# Comparing nanobody designs against a plasmid stabilization protein

The target is a plasmid stabilization protein from Rhodobacterales. Its site combines a helical face, where charged residues surround a hydrophobic patch, with neighbouring strands. The structures and outcomes here are computed rather than measured, so read every effect on binding as a prediction.

Target sequence: MAQRLIWSDRALDDLEEIVSYIEKDSPLYARNVARKMFARAEALIGQPGQGRCVPEYDGDKDVREVFVHRWRLIYAVYPDHIRIAAVIHGARLMENVKPL

Starting nanobody: EVQLVESGGGLVQPGGSLRLSCAASGFYLDYRAMSWVRQAPGKGLEWIGRIEFDGDTAYNPSLKSLVTISRDNSKNTLYLQMNSLRAEDTATYYCARANEISKSNPGGVGGLGYWGQGTTVTVSS

Backbone model:
Amino acid sequence: MAQRLIWSDRALDDLEEIVSYIEKDSPLYARNVARKMFARAEALIGQPGQGRCVPEYDGDKDVREVFVHRWRLIYAVYPDHIRIAAVIHGARLMENVKPL
Amino acid sequence: EVQLVESGGGLVQPGGSLRLSCAASGFYLDYRAMSWVRQAPGKGLEWIGRIEFDGDTAYNPSLKSLVTISRDNSKNTLYLQMNSLRAEDTATYYCARANEISKSNPGGVGGLGYWGQGTTVTVSS
């Protein structure tokens, strides 16, 4: 019934890198980006189909994305949960994102 | 690099209290789920409790009245407060970081990917 939201270790590492990078020049903006990332992921519960399919993904899983600022929040949809798999810059390709 | 360093262990009298610390580096505590686990001499691992990324705590029911987990995000440090200590609380105490976060993750020692070296607590007169 209820969908679970799981953040992978990789996605959390990605988020921490983003925050660390931004924090050098704008600590308040860095925290705001992190807050928006968590909130955007929470909004997927109950409506996992709202993101578009990741265009460069050619596998057999339901892999989608939504954007927070210029960052791609990449997630996989499973019958009983949503898994946040990675957070990458919008100019980068989804390479070596594992596990989904 | 990810590091977890526990401190605050030592000798304490029965009935006493003790606060253990776990200093984290290489990651932000408030983005992760963290657990305290202990191991008494000759015994297996016993999960004490967990604090989630958002501050929610969960405890081993048999220890719930005796322990409190907290953190100070400005110091990136996790704490375990223990009260009314008994001889059976003698153990090595570890902090550990969960591999994933989830709002409904059950407790336990599974899924802990990074561990500190531990700090030893001895409860003796």
């Amino acid at each position: 019934m209820a969908q679970r939201l799981i953040w992978s270790d990789r996605a959390l590492d990605d988020l921490e890198e983003i925050v660390s990078y931004i924090e050098k020049d704008s600590p308040l903006y860095a925290r705001n980006v992190a807050r928006k990332m968590f909130a955007r992921a929470e909004a997927l519960i109950g409506q996992p189909g709202q993101g578009r399919c990741v265009p460069e993904y050619d596998g057999d899983k339901d892999v989608r994305e939504v954007f927070v600022h210029r960052w791609r929040l990449i997630y996989a949809v499973y019958p009983d949960h949503i898994r946040i798999a990675a957070v990458i810059h919008g100019a980068r390709l989804m390479e070596n994102v594992k596990p989904l | 690099e990810v590091q977890l360093v526990e401190s605050g262990g030592g000798l304490v009298q029965p009935g006493g209290s003790l606060r253990l610390s776990c200093a984290a580096s290489g990651f932000y505590l408030d983005y992760r789920a963290m657990s305290w686990v202990r191991q008494a001499p000759g015994k297996g691992l016993e999960w004490i409790g967990r604090i989630e990324f958002d501050g929610d705590t969960a405890y081993n029911p048999s220890l719930k009245s005796l322990v409190t987990i907290s953190r100070d995000n400005s110091k990136n440090t996790l704490y375990l407060q223990m009260n009314s200590l008994r001889a059976e609380d003698t153990a090595t105490y570890y902090c550990a970081r969960a591999n994933e976060i989830s709002k409904s993750n059950p407790g336990g020692v599974g899924g802990l990917g990074y561990w500190g070296q531990g700090t030893t607590v001895t409860v003796s007169s």

Numbering runs sequentially along each chain and follows no antibody scheme. The binder's CDR1 and CDR2 loops meet the helices, while CDR3 reaches the strands. Each design makes one edit to the parent, the best binder so far.

1. Q: The binder's F53, in CDR2, rests against target F38. What does adding a hydroxyl with F53Y do?
A: Predicted affinity is higher, and F53Y is carried forward. The ring still meets F38, and the hydroxyl forms a hydrogen bond with target E42. The gain probably comes from adding a polar contact while preserving the aromatic one.

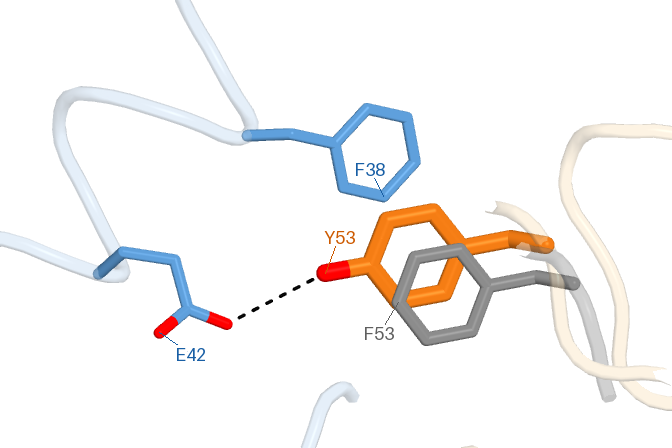
F53Y beside target F38 and E42, with the old side chain gray, the new one orange and target residues blue. Only one of the repeated predictions is pictured each time, with dashes for its possible hydrogen bonds; the discussion ignores those that don't recur across predictions.

2. Q: In CDR1, R32 forms salt bridges with target D9, D13 and E16 and lies against L12. How does the neutral amide of R32Q compare?
A: It scores below the parent. Its pose is uncertain, so the new contacts are unknown, though glutamine may give up the attraction to this acidic cluster without gaining anything in return.

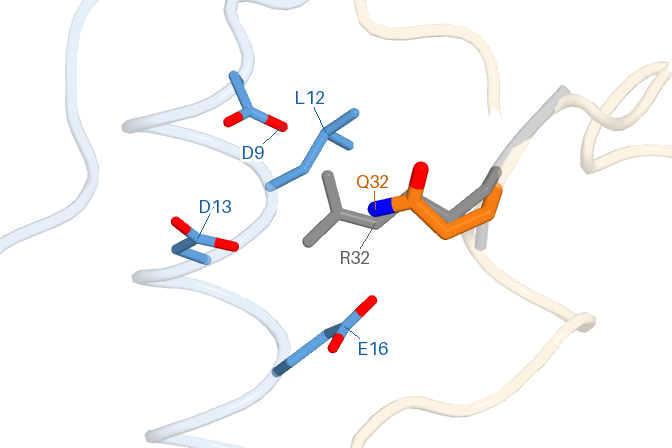
R32Q laid onto the parent's pose, with target D9, L12, D13 and E16.

3. Q: I101, in CDR3, makes a backbone-to-backbone hydrogen bond with target W7 and nestles against W7 and L12. What happens with I101F?
A: The predicted effect is negative. No reliable pose emerges, but a rigid phenyl ring may fit poorly where the smaller, branched isoleucine sits.

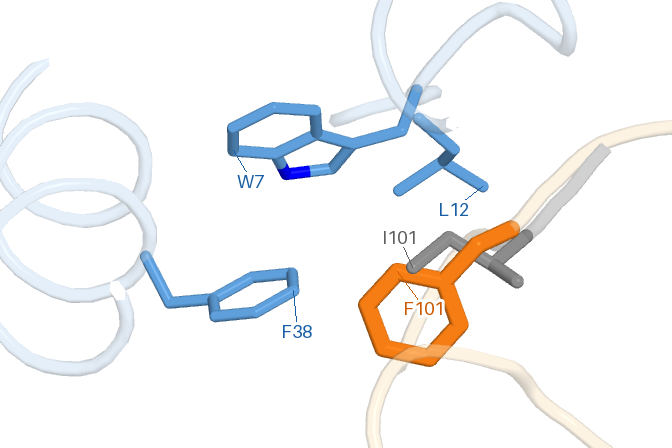
I101F with target W7, L12 and F38.

4. Q: What if R32S puts a small polar residue in place of the arginine that pairs with target D9, D13 and E16?
A: The design scores about level with the parent, which stays. Serine has no consistent target contact, and the binder shifts. Its Y28 now meets target R31, its D30 makes a backbone hydrogen bond with target R35, and its Y31 bonds to target E16. Meanwhile, binder Y28 leaves E16 and binder Y53 leaves F38. The new contacts may offset the losses.

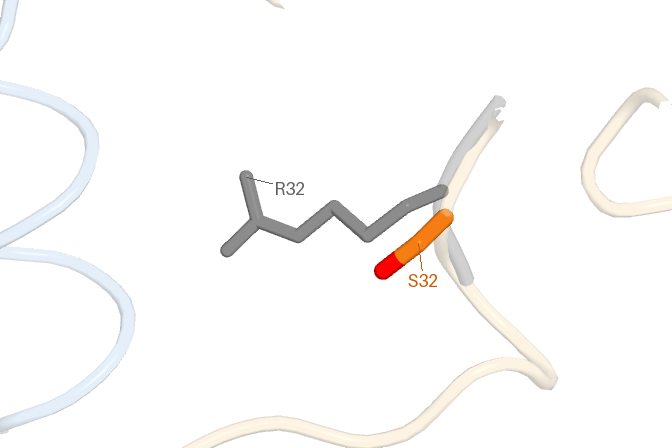
R32S, with the parent laid onto the new pose and no target residue near enough to draw.

5. Q: The binder's Y53 touches target F38 and hydrogen-bonds to E42. How does a branched aliphatic side chain, Y53I, fare?
A: Predicted affinity is far lower. The binder cannot be placed with confidence, but isoleucine has neither the ring nor the hydroxyl, so both interactions probably suffer.

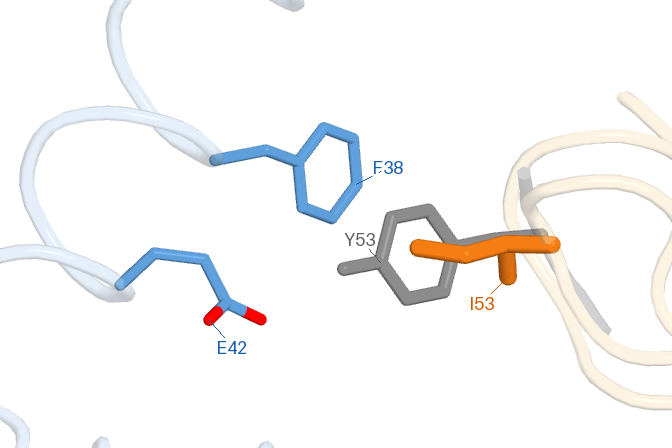
Y53I with target F38 and E42.

6. Q: G26, in CDR1, only grazes target E16. What comes of restricting its backbone with G26P?
A: The predicted effect is neutral, and glycine stays. Proline finds no lasting partner on the target, although binder Y114 gains a hydrogen bond to target D9. Position 26 seems peripheral to the interface.

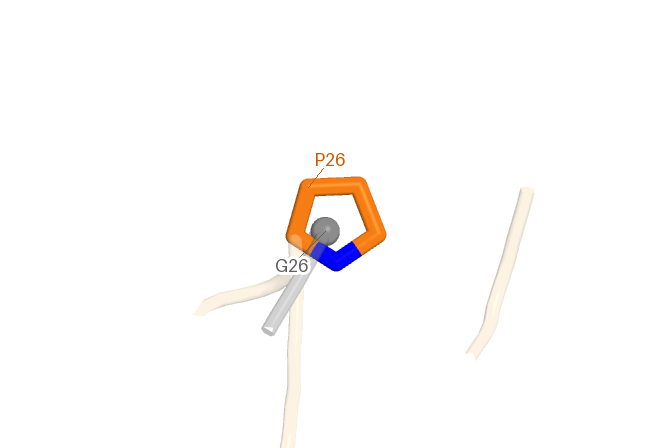
G26P, with no target residue near enough to draw.

7. Q: The binder's Y31, in CDR1, covers target E16, V19, A34 and F38 and hydrogen-bonds to the target's R31. What does Y31E do?
A: It scores far below the parent and has no dependable pose. Glutamate could in principle pair with the arginine, but it likely strips the cover from a hydrophobic patch while bringing negative charge close to E16.

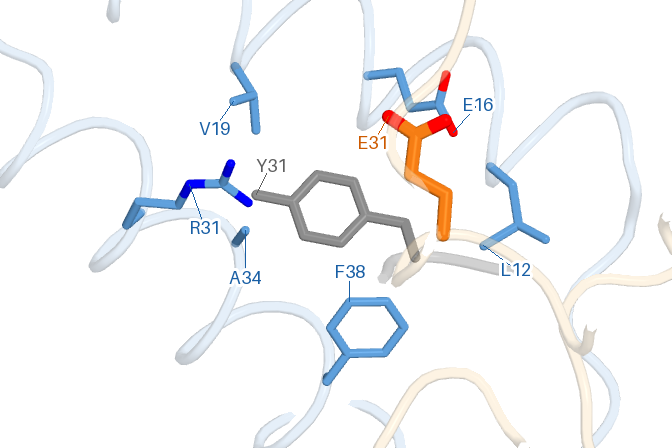
Y31E laid onto the parent's pose, with target L12, E16, V19, R31, A34 and F38.

8. Q: R97, at the base of CDR3, forms a salt bridge with target D9. What is the effect of R97Y?
A: Predicted affinity is lower. The pose is unresolved, leaving two plausible causes: tyrosine cannot supply the positive charge, and its ring may sit awkwardly at the foot of the loop.

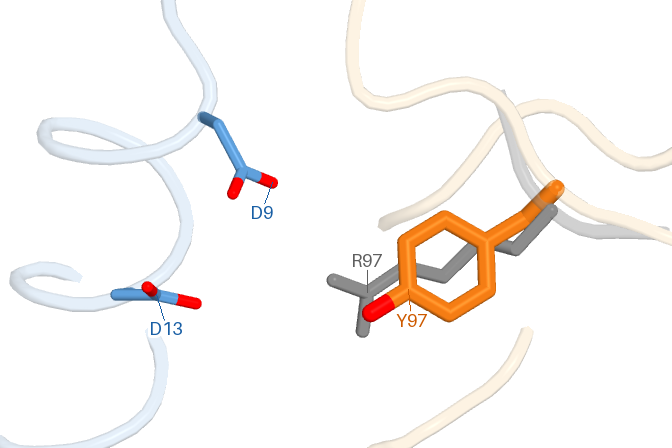
R97Y laid onto the parent's pose, with target D9 and D13.

9. Q: Farther along CDR3, S104 leans on target R4. Does the longer side chain of S104Q change anything?
A: Predicted affinity is essentially unchanged, so the parent keeps serine. Glutamine leans on the same arginine, and its extra reach appears to add nothing useful.

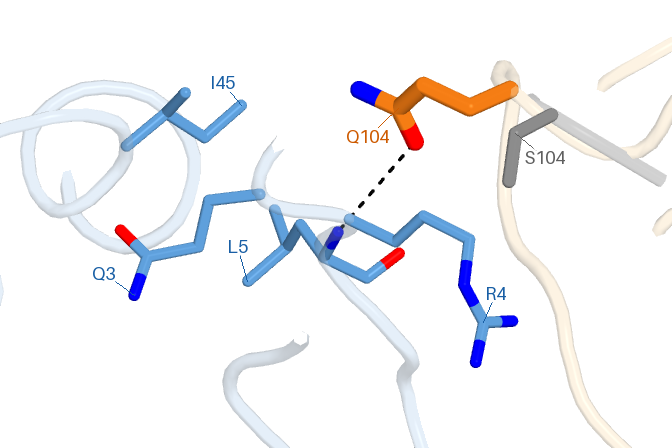
S104Q with target Q3, R4, L5 and I45.

10. Q: The binder's R32 touches hydrophobic L12 on the target as well as acidic D9, D13 and E16. How does an aromatic replacement, R32Y, compare?
A: The predicted effect is strongly negative. There is no trustworthy pose to inspect. Charge loss alone seems insufficient, since serine was tolerated, so the bulky ring may also obstruct a compensating shift.

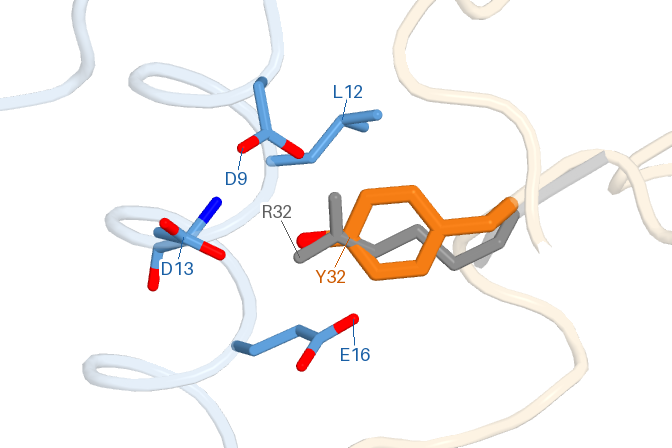
R32Y laid onto the parent's pose, with target D9, L12, D13 and E16.

11. Q: S102, in CDR3, sits against I6 on a target strand. What happens when S102D adds a negative charge?
A: The design scores far above the parent and replaces it. Aspartate keeps the I6 contact and also meets target R4, forming a salt bridge that likely drives the gain. Binder S104 adds a hydrogen bond to R4, while binder N99 and E100 settle against target D9 and S8, respectively. The bridge from binder R97 to D9 is lost.

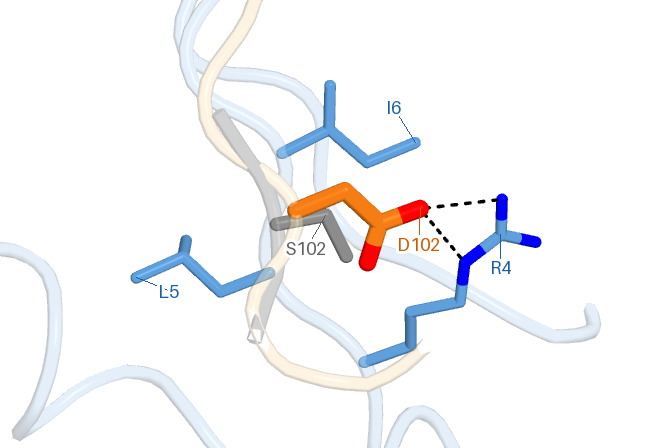
S102D with target R4, L5 and I6.

12. Q: In this parent, R32 still engages target D9, L12, D13 and E16. What does the purely hydrophobic R32I do?
A: Predicted affinity is much lower. The pose shifts, and isoleucine touches target F38. Binder Y28, Y31 and R97 find new partners in target R31, R35 and E16, respectively. However, Y28 loses its backbone bond to target E16, Y31 leaves target V19, and binder N99 leaves target D9. This rearrangement apparently fails to repay the loss of R32's salt bridges.

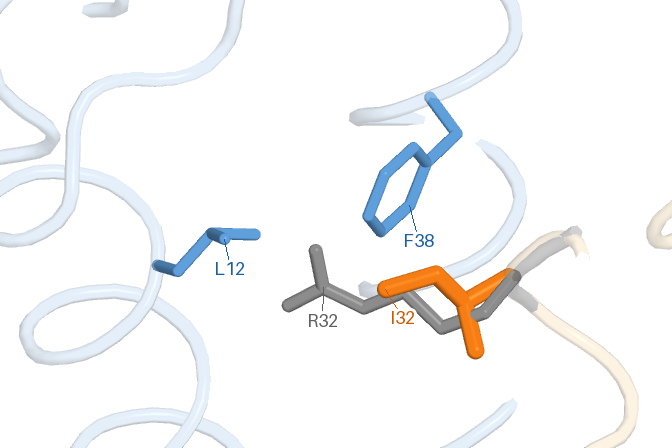
R32I with target L12 and F38, the parent laid onto the new pose.

13. Q: E100, in CDR3, contacts target I6 and S8 and forms a salt bridge with R83. How does E100H fare?
A: It scores far below the parent. Histidine only brushes target W7, S8, D9 and L12, and binder N99 no longer rests on D9. Losing both the charge pair and the close fit along the strand probably explains the drop.

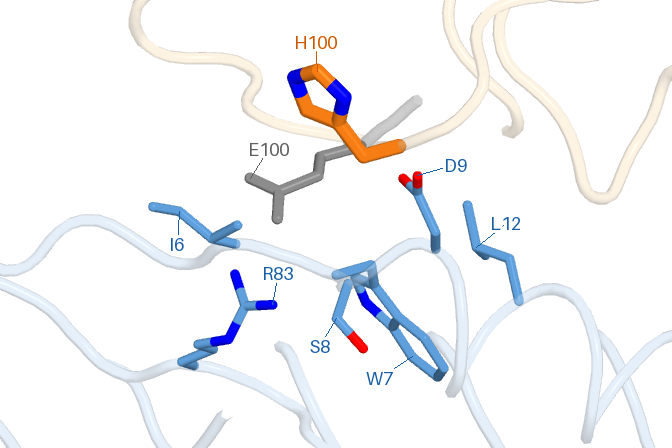
E100H with target I6, W7, S8, D9, L12 and R83.

14. Q: D30, in CDR1, pairs with target R31 in the starting design but has no stable contact in the current parent. What does lengthening it with D30E do?
A: The predicted effect is positive, and D30E joins F53Y and S102D in the parent. Glutamate forms a salt bridge with R31, perhaps because the extra methylene makes it easier to reach. Elsewhere, binder Y28 gains contact with target S20, and binder R97 recovers its bridge to target D9 as binder N99 eases away from that residue.

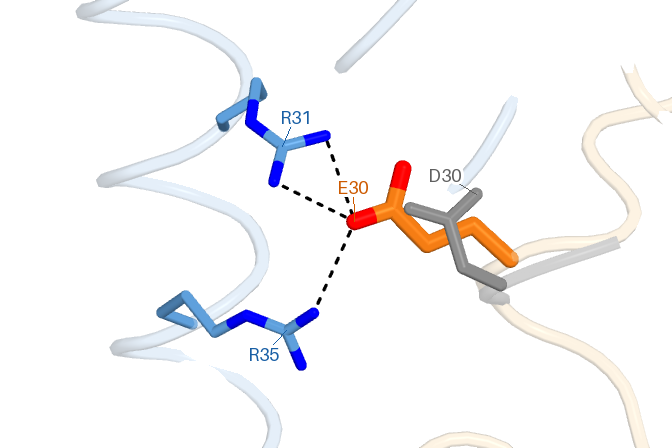
D30E with target R31 and R35.

15. Q: The binder's E100 still lies along target I6 and S8 and pairs with R83. What about E100M, which is flexible and uncharged?
A: Predicted affinity is lower. Methionine retains only the I6 contact, while binder N99 gains a backbone-to-backbone hydrogen bond with target D9. That bond seemingly cannot replace the interactions with S8 and R83.

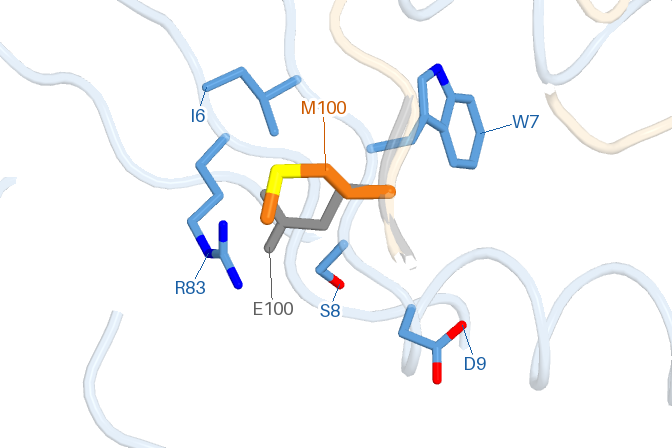
E100M with target I6, W7, S8, D9 and R83.

16. Q: E100L puts a branched hydrophobic residue in place of the same glutamate, beside target I6, S8 and R83. How does it compare with the parent?
A: This design also scores below it. Like methionine, leucine holds on to I6 but loses S8 and R83. Keeping I6 may be why both cost less than histidine, though that edit was made in an earlier parent.

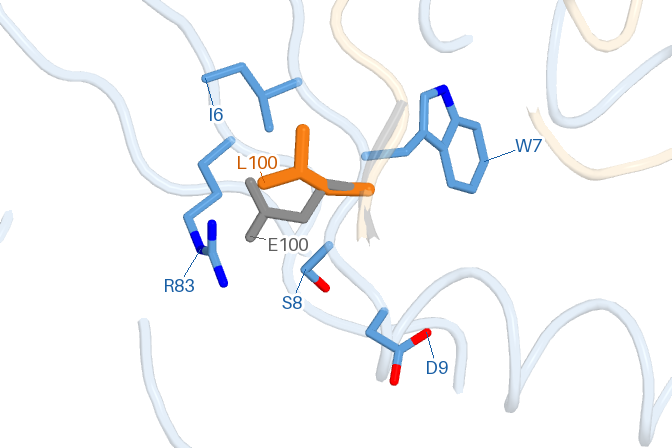
E100L with target I6, W7, S8, D9 and R83.

17. Q: Back in CDR2, Y53 spans target F38 and E42. What is the effect of Y53L?
A: The predicted effect is large and negative. Leucine still touches F38 but cannot hydrogen-bond to E42. Binder D102 also loses its close packing with target R4, although binder N99 gains a backbone bond to target D9. Taken with phenylalanine and isoleucine, this suggests that both the ring and the hydroxyl matter.

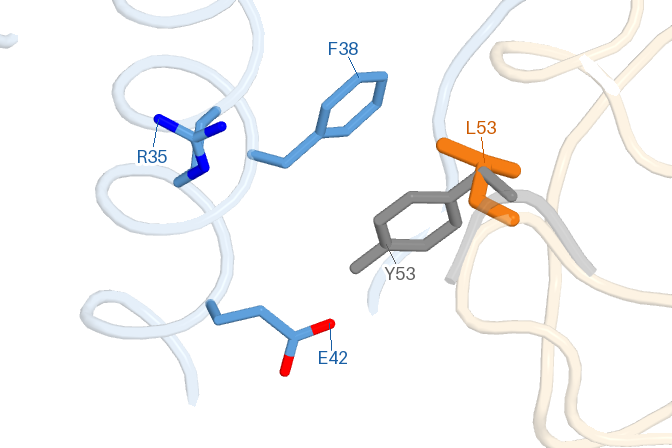
Y53L with target R35, F38 and E42.

18. Q: N99, in CDR3, makes only glancing contact with target S8, D9 and L12. What does shortening it with N99S do?
A: Predicted affinity is about the same, and the parent is retained. Serine skims the same residues, suggesting that the asparagine side chain contributes little here.

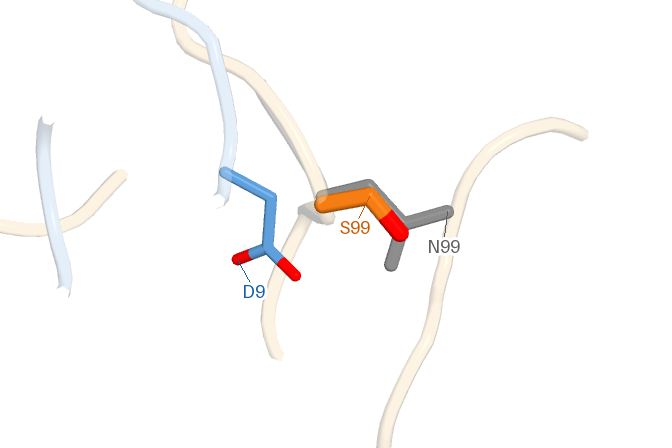
N99S with target D9.

The best design overall carries D30E, F53Y and S102D. It scores far above the starting nanobody, and its interface is predicted with confidence.

Final sequence: EVQLVESGGGLVQPGGSLRLSCAASGFYLEYRAMSWVRQAPGKGLEWIGRIEYDGDTAYNPSLKSLVTISRDNSKNTLYLQMNSLRAEDTATYYCARANEIDKSNPGGVGGLGYWGQGTTVTVSS

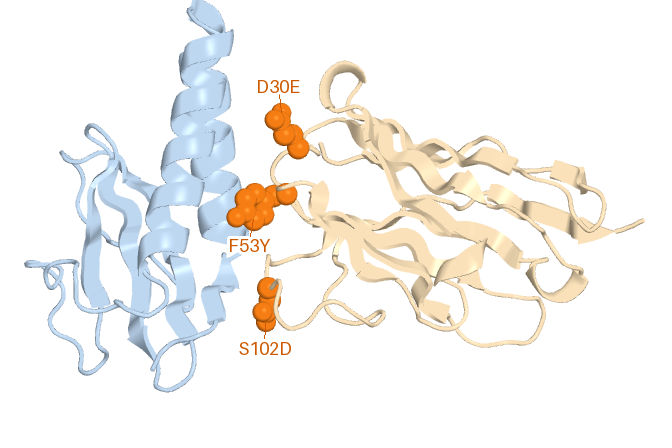
The final complex, with the target pale blue, the binder pale orange and the side chains that differ from the start as orange spheres.

Against this target, the predictions favor a closely fitted hydrophobic centre. Binder Y31 covers target V19, A34 and F38, with binder Y28 lying along the helix from E16 to E23. Position 53 does best as tyrosine, which engages both F38 and E42 on the target. Binder I101 fits against target W7 and L12 while its backbone bonds to the strand.

Around that centre, they favor complementary charges. Acidic side chains at binder positions 30, 100 and 102 pair with target R31, R83 and R4, respectively. Arginines at binder positions 32 and 97 face the target's acidic cluster of D9, D13 and E16. Serine is tolerated at 32 with a shifted pose, and the edits tried at 26, 99 and 104 make little difference.

The predictions argue against aliphatic residues at binder position 53, glutamate at 31, a phenyl ring at 101 and tyrosine at 97. They also disfavor removing the acid at 100 and putting glutamine, tyrosine or isoleucine at 32.